The target is a DNA alkylation repair protein from Gammaproteobacteria.

Target sequence: MASLLKEVFNKAFLQQLSALCQHHCPAFDTETFLQHTQGSDWDQLELKARVRCISQALHQSLHLDYADAIAILIPISSHFSGLQGFVFADYVEVYGLNAPATSFQALAHFTCFSTGEFAIRPFFLRYPELTLNQMKAWAGSDNLHLRRLASEGARPRLPWGMALKNFKKDPSPLVPILEQLKTDQQPYVQRSVANHLNDISKDNPELVLDLAQRWCGQHQITDWIIKHALRGLLKQGHPRALSLFGLQQLPLQLQLTLVNATVSAEQPLHFAIELTGPSPLDAKLRLEYKIGYRKKSGQLNYKVFQLSNKAWTGQTLRFERRHAFVDLTTRKHYPGQHHLQIMLNGHCHAESFFDLVVN

Starting minibinder sequence: MLLKIFEELTKDFNFEDFEEELDSLKQQFDNSSDEEKNEVLEAYKDEFGLKSIDDLQDYFEDTVEKAIDIFNEYS

The two are predicted to dock like this:
């Protein structure tokens, strides 16, 4: 039986939450809680509105000062994770702004079971120095979730969260946190640091490029973080980003040959490329190809695929590839003209069109 | 703000298959017309500093990654 996403917050969840609240707080007003979360509007509430409704219902049903409520909610929160755990951080976001010390302690616990990245954002606006200092402390924690929160919670352009406009304008206060985390062993932290730098690169590309120039070549993890962080600038052909990876425009000749101009689910696109040029250069080759996928509208949507990352030795290089056009859960293929481009160090050196036919 | 757009797009998702439905949503977004993407871009470009459709796609893919992380990393 399919369950709607908002049904993560269902009757069973509300009963479990209220039972835990009653157990930890005998004065908990179960009737008021269920009335607030089962009112006439509940069925129409989507995911975020249900979260807020529950956090407000908790507030009205606990009848406790904020610090005492947090003391109750901390042990309860360990029973929930993921989307269900959103309600505890949301409680901090709504009711905890005037009590940063208690709220930071609560978020440090809640973020281990669900993310505290959204709830920390108002604290940056109200207490910018205090919050930044807390993030610096969390960046040094033995707990990977706290280190991840230190990075993710401070992202200038956090998905689903409010933007931090001051950090969009001047991200320099965030650099010490990113410096501390640039060799973190946890992929969850690594992804956050890379995405954080990517955010910064959209408003302050020079700052990220300066960091990348200083960091490059010192550690495998840091090199991955830098490359992932600069993915947008590289796709756009930003001259400094290309130069940083040794991806200058090279005096090479690229010959593209399509083996077939008609493609189907049974017959993939088959193409070959040949690179020729002068004697050895101290230069890297970043070979990619773009497929312009035909959309339902008839316009093309481009995706980039890797071919090779090699040094140019002066010897002719040949590459042959087959690219499948079988429908995937993430991509449906439409018949008609498609586009192939061959990219060398961010520059298009050859292109061709082909036709996709559907049986 | 993007959560509101994401919430509307995912409201009919099957929770048991959430990751697979997110993959389908990503494909639908990738295959949307430039006109449809420009409508979203115009609504949010100033707040998030999105300068192009490529920026919007990157931000959307980051959003999908976050949704998957929430379902997978906190267990």
């Amino acid at each position: 039986m399919a369950s709607l996403l908002k049904e993560v917050f269902n009757k069973a969840f509300l009963q479990q939450l209220s039972a835990l609240c009653q157990h930890h707080c005998p004065a908990f007003d179960t009737e008021t809680f269920l009335q607030h979360t089962q009112g006439s509007d509940w069925d129409q509430l989507e995911l975020k509105a249900r979260v807020r409704c529950i956090s407000q219902a908790l507030h009205q049903s606990l009848h406790l000062d904020y610090a005492d409520a947090i003391a109750i909610l901390i042990p309860i929160s360990s029973h929930f994770s993921g989307l269900q755990g959103f309600v505890f951080a949301d409680y901090v976001e709504v009711y905890g702004l005037n009590a940063p010390a208690t709220s930071f302690q609560a978020l440090a616990h809640f973020t281990c079971f669900s993310t505290g990245e959204f709830a920390i954002r108002p604290f940056f606006l109200r207490y910018p120095e205090l919050t930044l200092n807390q993030m610096k402390a969390w960046a040094g924690s033995d707990n990977l979730h706290l280190r991840r929160l230190a990075s993710e919670g401070a992202r200038p352009r956090l998905p689903w969260g409010m933007a931090l406009k001051n950090f969009k304008k001047d991200p320099s206060p965030l650099v010490p946190i990113l410096e501390q985390l640039k060799t973190d062993q946890q992929p969850y932290v690594q992804r956050s640091v890379a995405n954080h730098l990517n955010d910064i690169s959209k408003d302050n590309p020079e700052l990220v490029l300066d960091l990348a120039q200083r960091w490059c070549g010192q550690h495998q993890i840091t090199d991955w973080i830098i490359k992932h962080a600069l993915r947008g600038l590289l796709k756009q052909g930003h001259p400094r980003a290309l130069s940083l990876f040794g991806l200058q425009q090279l005096p090479l000749q690229l010959q593209l040959t399509l083996v077939n101009a008609t493609v189907s689910a049974e017959q993939p696109l088959h193409f070959a490329i040949e690179l020729t040029g002068p004697s050895p250069l101290d230069a890297k080759l970043r070979l990619e190809y773009k497929i312009g996928y035909r959309k339902k509208s008839g316009q093309l949507n481009y995706k980039v695929f890797q071919l090779s990352n090699k040094a140019w030795t002066g010897q002719t290089l040949r590459f042959e590839r087959r690219h499948a056009f079988v429908d995937l859960t993430t991509r449906k293929h439409y018949p008609g003209q498609h586009h192939l481009q061959i990219m060398l160090n961010g520059h298009c050196h050859a292109e061709s069109f082909f036709d996709l036919v559907v049986n | 703000m993007l959560l509101k757009i994401f919430e509307e797009l995912t409201k009919d998702f099957n929770f048991e298959d959430f990751e697979e439905e997110l993959d389908s949503l990503k494909q639908q977004f990738d295959n949307s017309s430039d006109e449809e993407k420009n409508e979203v871009l115009e609504a949010y470009k100033d707040e998030f500093g999105l300068k192009s459709i490529d920026d919007l796609q990157d931000y959307f893919e980051d959003t999908v990654e976050k949704a998957i992380d929430i379902f997978n990393e906190y267990s």

Nothing here has been measured: all structures and effects on binding are computed predictions.

The first mutant carries Lys11Met, in helix 1 of the binder, and is predicted to leave binding about the same. The lysine has no steady partner on the target, and the methionine only grazes target Lys48. The pose shifts, bringing binder Asp12 against target Glu46, where like charges may offset the added packing. The starting design is retained.

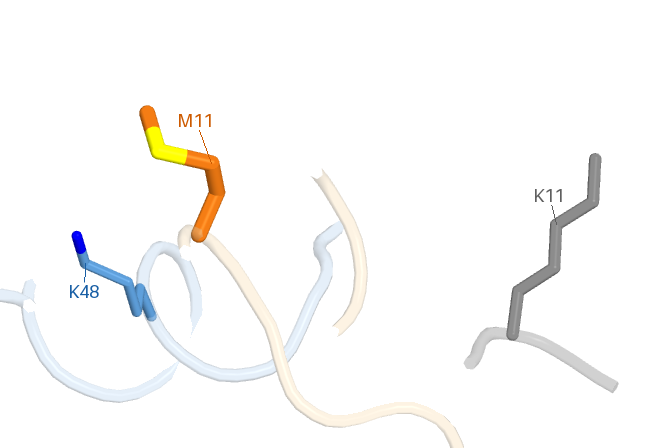
Lys11Met beside target Lys48, with the old binder laid onto the new pose; the old side chain is gray, the new one orange and target residues blue. These views use one predicted model apiece and draw its polar contacts as dashes; the discussion ignores those that don't recur across predictions.

Asp34Leu, in binder helix 3, also makes little difference to predicted binding. The aspartate merely brushes target Lys295, and the leucine finds no lasting contact, so in this pose the position seems to have little to lose or offer. The edit is not kept.

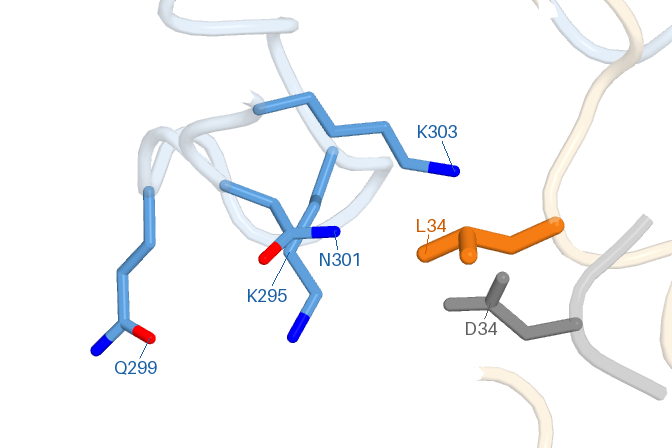
Asp34Leu with target Lys295, Gln299, Asn301 and Lys303.

Gly49Trp, in a binder loop, is predicted to improve binding greatly. Glycine offers only a backbone hydrogen bond to target Arg157, whereas tryptophan lies against target Arg157, Ala163, Lys165 and Lys168. Arginine and lysine carry their charges on long hydrocarbon stems, which plausibly make a good seat for a broad indole ring. The pose also shifts, placing binder Phe15 on target Leu5 and pairing binder Asp34 with target Lys303. This mutant becomes the best design so far.

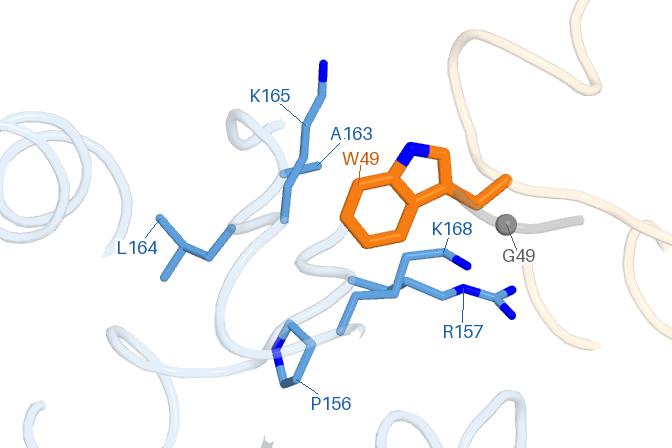
Gly49Trp with target Pro156, Arg157, Ala163, Leu164, Lys165 and Lys168.

On this new background, Asp34Gly is predicted to impair binding severely. Binder Asp34 now rests against target Asn301, hydrogen-bonds to it and forms a salt bridge with target Lys303. With glycine, the binder cannot be placed on the target with any confidence. The loss of those contacts may contribute, as may glycine's tendency to loosen a helix. Asp34 stays.

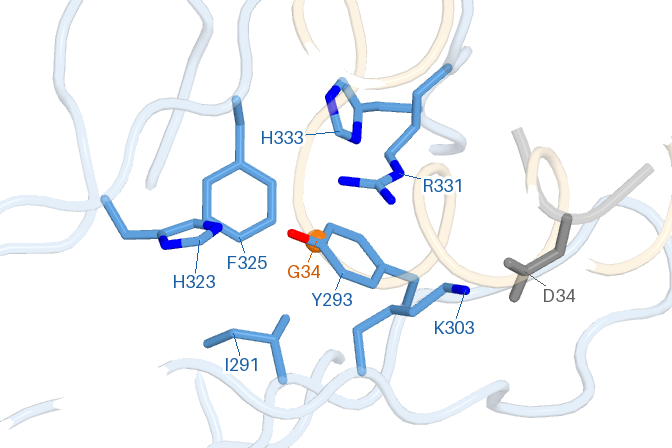
Asp34Gly laid onto the earlier design's pose, with target residues including Tyr293, Lys303, His323 and Phe325.

A large impairment of binding is predicted for Asp58Tyr, in binder helix 4. The aspartate hydrogen-bonds to target Asn198 and forms salt bridges with target Lys202 and Arg231. The mutant yields no reliable pose to inspect, but a bulky neutral ring is probably a poor substitute for a small anion beside these positive charges. The edit is dropped.

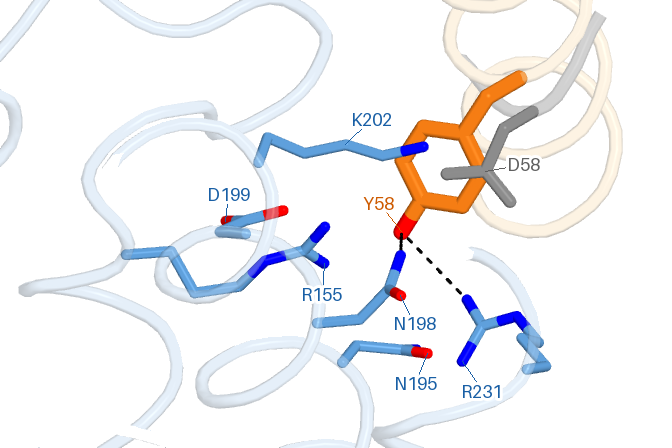
Asp58Tyr with target Arg155, Asn195, Asn198, Asp199, Lys202 and Arg231.

Asp34Pro is predicted to impair binding relative to the best design so far. Proline still touches target Asn301, but gives up the hydrogen bond to it and the salt bridge to target Lys303. It may also disturb helix 3. The earlier tolerance of leucine could reflect either its comfort in a helix or a pose in which this position was hardly engaged. Aspartate is again retained.

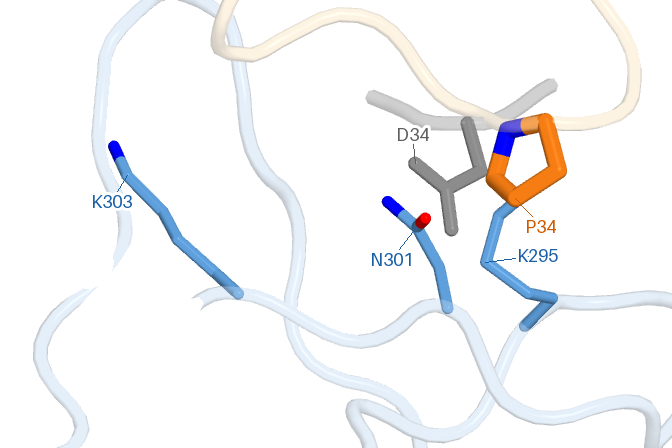
Asp34Pro with target Lys295, Asn301 and Lys303.

The loop edit Asp17Tyr is predicted to improve binding. The aspartate has no steady target contact and the tyrosine only skims target Leu5, so direct contact explains little. Elsewhere, binder Phe18 moves from target Leu5 to Ala2, binder Glu65 gains a salt bridge to target Arg191, and binder Lys66 meets target Phe118, although binder Asp34 loses its bridge to target Lys303. The benefit may lie in these scattered adjustments. Tyr17 joins Trp49 in the best design so far.

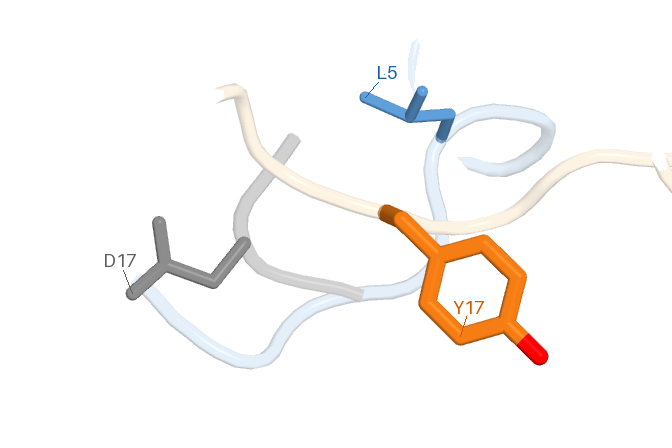
Asp17Tyr beside target Leu5, with the old binder laid onto the new pose.

At the same position, Tyr17Val is predicted to impair binding. Valine grazes target Leu5 much as tyrosine does, but the contacts just gained by binder Phe18, Glu65 and Lys66 disappear. Hydrophobicity alone therefore seems insufficient. The aromatic ring may favor a different loop conformation, though the local contacts do not settle the matter. Tyr17 is kept.

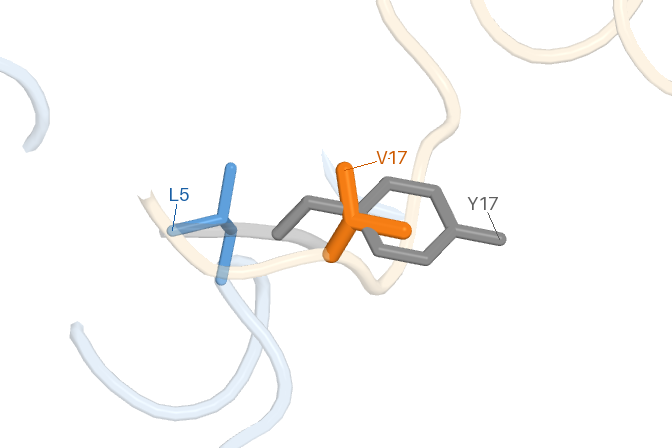
Tyr17Val beside target Leu5.

For Asp69Lys, a charge reversal in binder helix 4, the prediction is sharply impaired binding. Both side chains lie against target Tyr188, but only aspartate forms a salt bridge with target Arg191. Binder Glu73, a helical turn away, also loses its hold on both of those residues. A positive charge facing the arginine probably unsettles this whole stretch, and the edit is discarded.

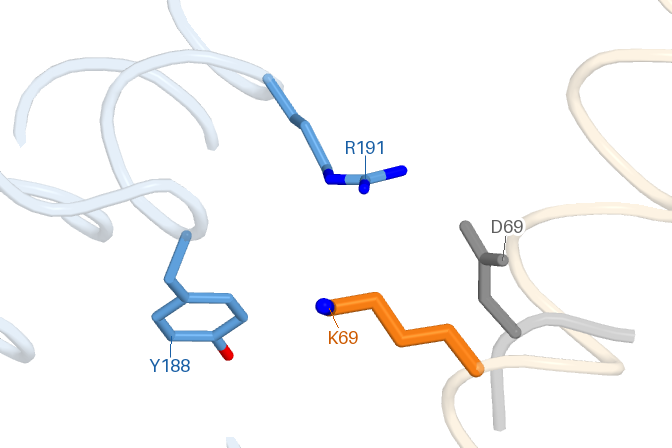
Asp69Lys with target Tyr188 and Arg191.

Together, Trp49Gly in the loop and Lys66His in helix 4 are predicted to impair binding greatly. Gly49 loses the indole's packing and, in a shifted pose, makes just a backbone hydrogen bond to target Lys168. His66 still sits against target Phe118, Pro159 and Trp160, but offers hydrogen bonds to target Glu117 and Glu152 where lysine makes salt bridges. Either change could be costly, and this mutant cannot separate them. Neither is carried forward.

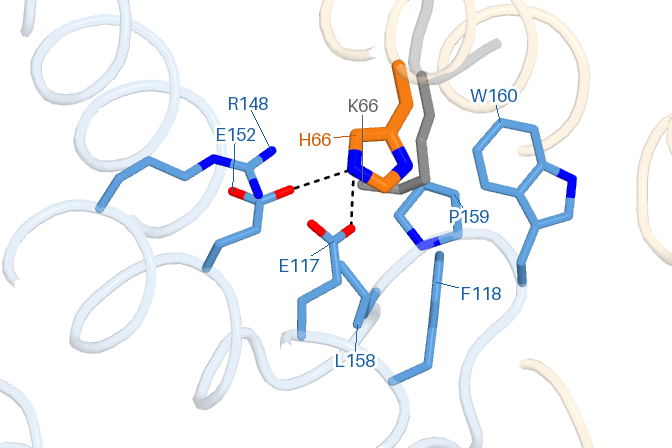
Lys66His with target residues including Glu117, Phe118, Glu152, Pro159 and Trp160.

Taken alone, Trp49Gly is also predicted to impair binding greatly. The backbone hydrogen bond to target Arg157 survives, while the side-chain packing against target Arg157, Ala163, Lys165 and Lys168 vanishes. This points to the ring as the valuable feature, and Trp49 stays. Its removal could account for the preceding result by itself, which leaves the effect of binder His66 unresolved.

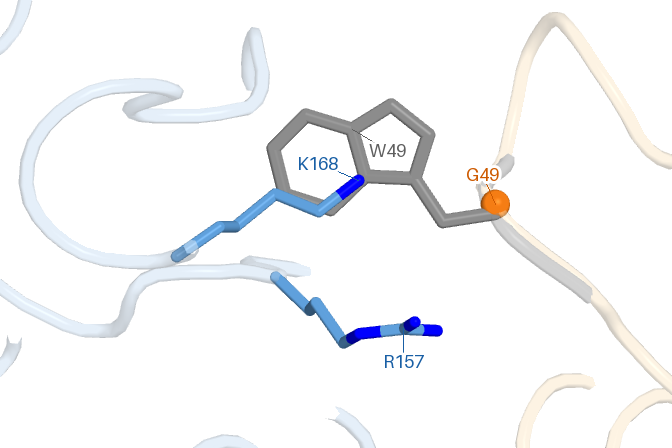
Trp49Gly with target Arg157 and Lys168, the old binder laid onto the new pose.

Combining the loop edit Phe13Leu with Asp58Gln strongly impairs predicted binding. Binder Phe13 nestles against target Leu47, Lys48 and Trp160, and the smaller leucine no longer reaches Lys48. Binder Gln58 touches target Lys202 but lacks the aspartate's salt bridges and its hydrogen bond to target Asn198. The pose shifts as well, taking binder Trp49 off target Arg157. Lost charge is a plausible cause, but the two edits' shares are unknown, and both are set aside.

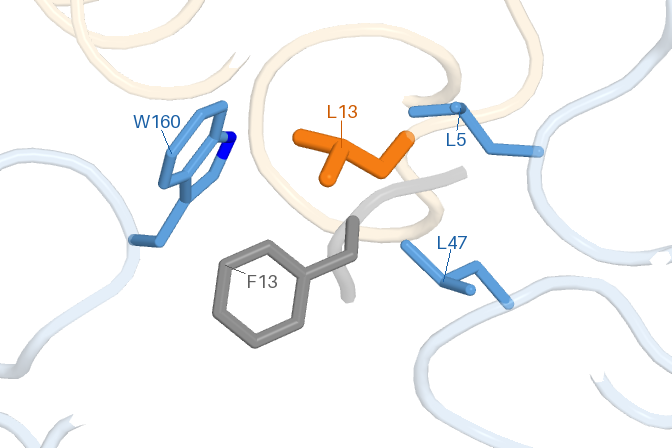
Phe13Leu with target Leu5, Leu47 and Trp160, the old binder laid onto the new pose.

Phe13His paired with Glu65Leu, in helix 4, is predicted to impair binding by a wide margin. Histidine keeps the phenylalanine's neighbors, target Leu47, Lys48 and Trp160, but presents a more polar ring to them. Leucine gives up the glutamate's salt bridge to target Arg191 and hydrogen bond to target Asn195 for a glancing contact with target Arg231. Both edits may mismatch their surroundings, though neither is tested alone. The best design so far is unchanged.

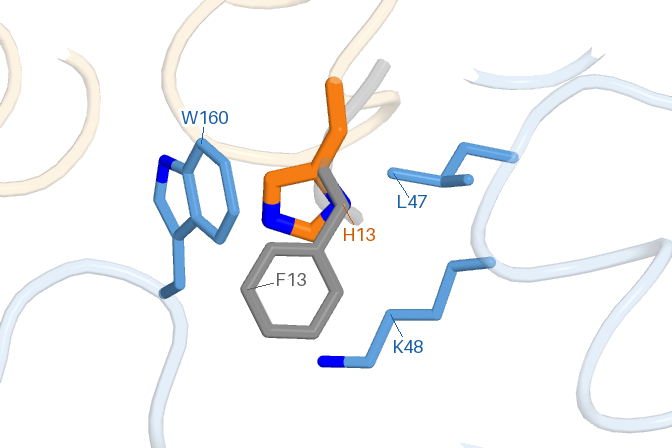
Phe13His with target Leu47, Lys48 and Trp160, the old binder laid onto the new pose.

Near the end of binder helix 4, Tyr74Gly is predicted to impair binding. The tyrosine lies among target Cys112, Phe113, Ser114, Thr115, His145 and Tyr188, hydrogen-bonding to Tyr188 and making a backbone hydrogen bond with target Ser81. Glycine only just reaches target Ser81 and Gly82. Binder Asp69 and Glu73 also come away from target Tyr188, suggesting that the ring anchors this end of the helix. Tyr74 is retained.

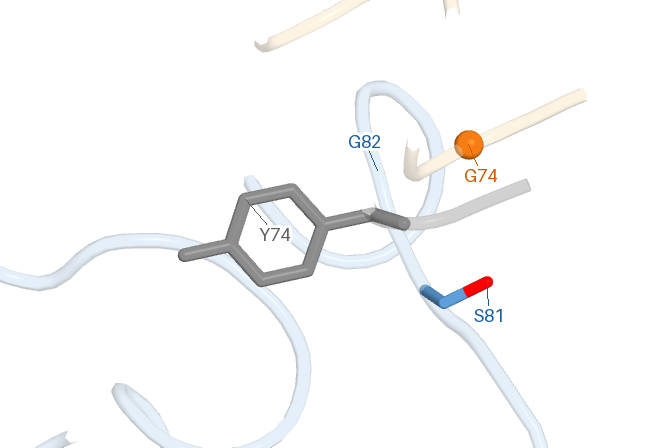
Tyr74Gly with target Ser81 and Gly82, the old binder laid onto the new pose.

Two loop edits, Phe18Asn and Ser32Ala, are jointly predicted to improve binding. Binder Phe18 rests on target Met1 and Ala2, while asparagine only brushes Ala2, and binder position 32 has no steady target contact before or after. Binder Ile70 gains target Thr115 and loses target Leu83. These contacts do not explain the gain, and neither edit can be credited alone. Both enter the best design so far.

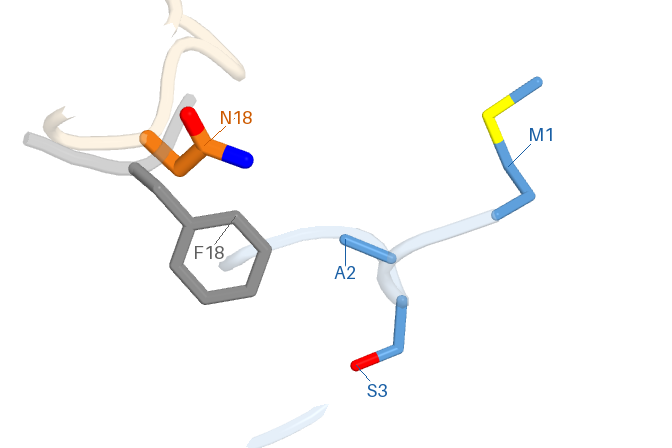
Phe18Asn with target Met1, Ala2 and Ser3.

With Asp12Gln in a loop and Asp58Glu in helix 4, binding is predicted to be heavily impaired. Binder Gln12 loses the aspartate's salt bridge to target Lys48 and only skims target Glu46 and Leu47. Binder Glu58 keeps the negative charge, but pairs with target Lys202 in place of Asn198 and Arg231. Side-chain length may thus matter at position 58, although the lost bridge at position 12 could equally be responsible. Both aspartates stay.

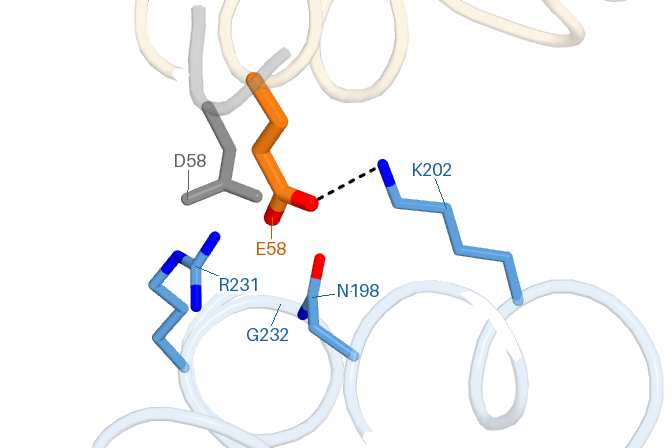
Asp58Glu with target Asn198, Lys202, Arg231 and Gly232.

Lys66Ser, in binder helix 4, is predicted to impair binding severely. Serine remains against target Pro159 and Trp160, but has neither the reach nor the charge to form lysine's salt bridges with target Glu117 and Glu152. Those bridges appear to outweigh any repulsion between the lysine and nearby target Arg148, and Lys66 is kept.

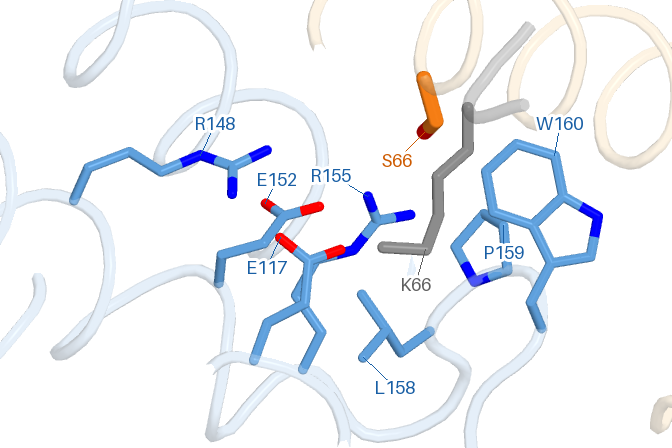
Lys66Ser with target residues including Glu117, Arg148, Glu152, Pro159 and Trp160.

The best design overall carries Asp17Tyr, Phe18Asn, Ser32Ala and Gly49Trp. Together these edits are predicted to improve binding greatly over the starting design, and the interface is modelled with confidence.

Final sequence: MLLKIFEELTKDFNFEYNEEELDSLKQQFDNASDEEKNEVLEAYKDEFWLKSIDDLQDYFEDTVEKAIDIFNEYS

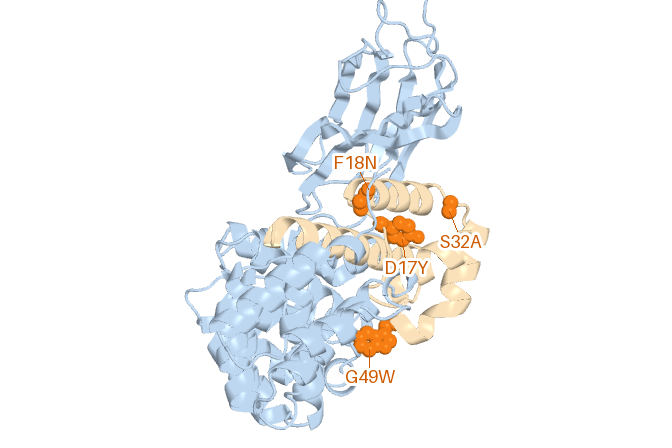
The whole final complex, with the target pale blue, the binder pale orange and the side chains that differ from the start shown as orange spheres.

Against this target, the predictions favor a binder whose helix 4 matches the local charges. They call for aspartate at binder position 58, facing target Asn198 and Arg231; a long cation at 66, reaching target Glu117 and Glu152; and an acid at 69, facing target Arg191. Binder Asp54 and Asp62 add salt bridges to target Lys235 and Arg155, respectively, while binder Tyr59, Thr63 and Ala67 cover target Pro159 and Trp160, though no edit tests these positions.

The predictions also favor large aromatic anchors: tryptophan at binder position 49, lying against target Arg157 and Lys168, and tyrosine at 74, beside target His145 and Tyr188. Phenylalanine at binder position 13, against target Leu47 and Trp160, and aspartate at 12, paired with target Lys48, look worth keeping, although the evidence comes only from paired edits. At the rim, binder Tyr17 is preferred to aspartate or valine, and binder Asn18 and Ala32 are favored as a pair, for reasons the contacts leave open.

The changes to avoid, on these predictions, are stripping the binder's aromatic anchors down to glycine, reversing the charge at 69, placing a short neutral residue at 66 or a bulky neutral one at 58, and putting glycine or proline into helix 3 at position 34.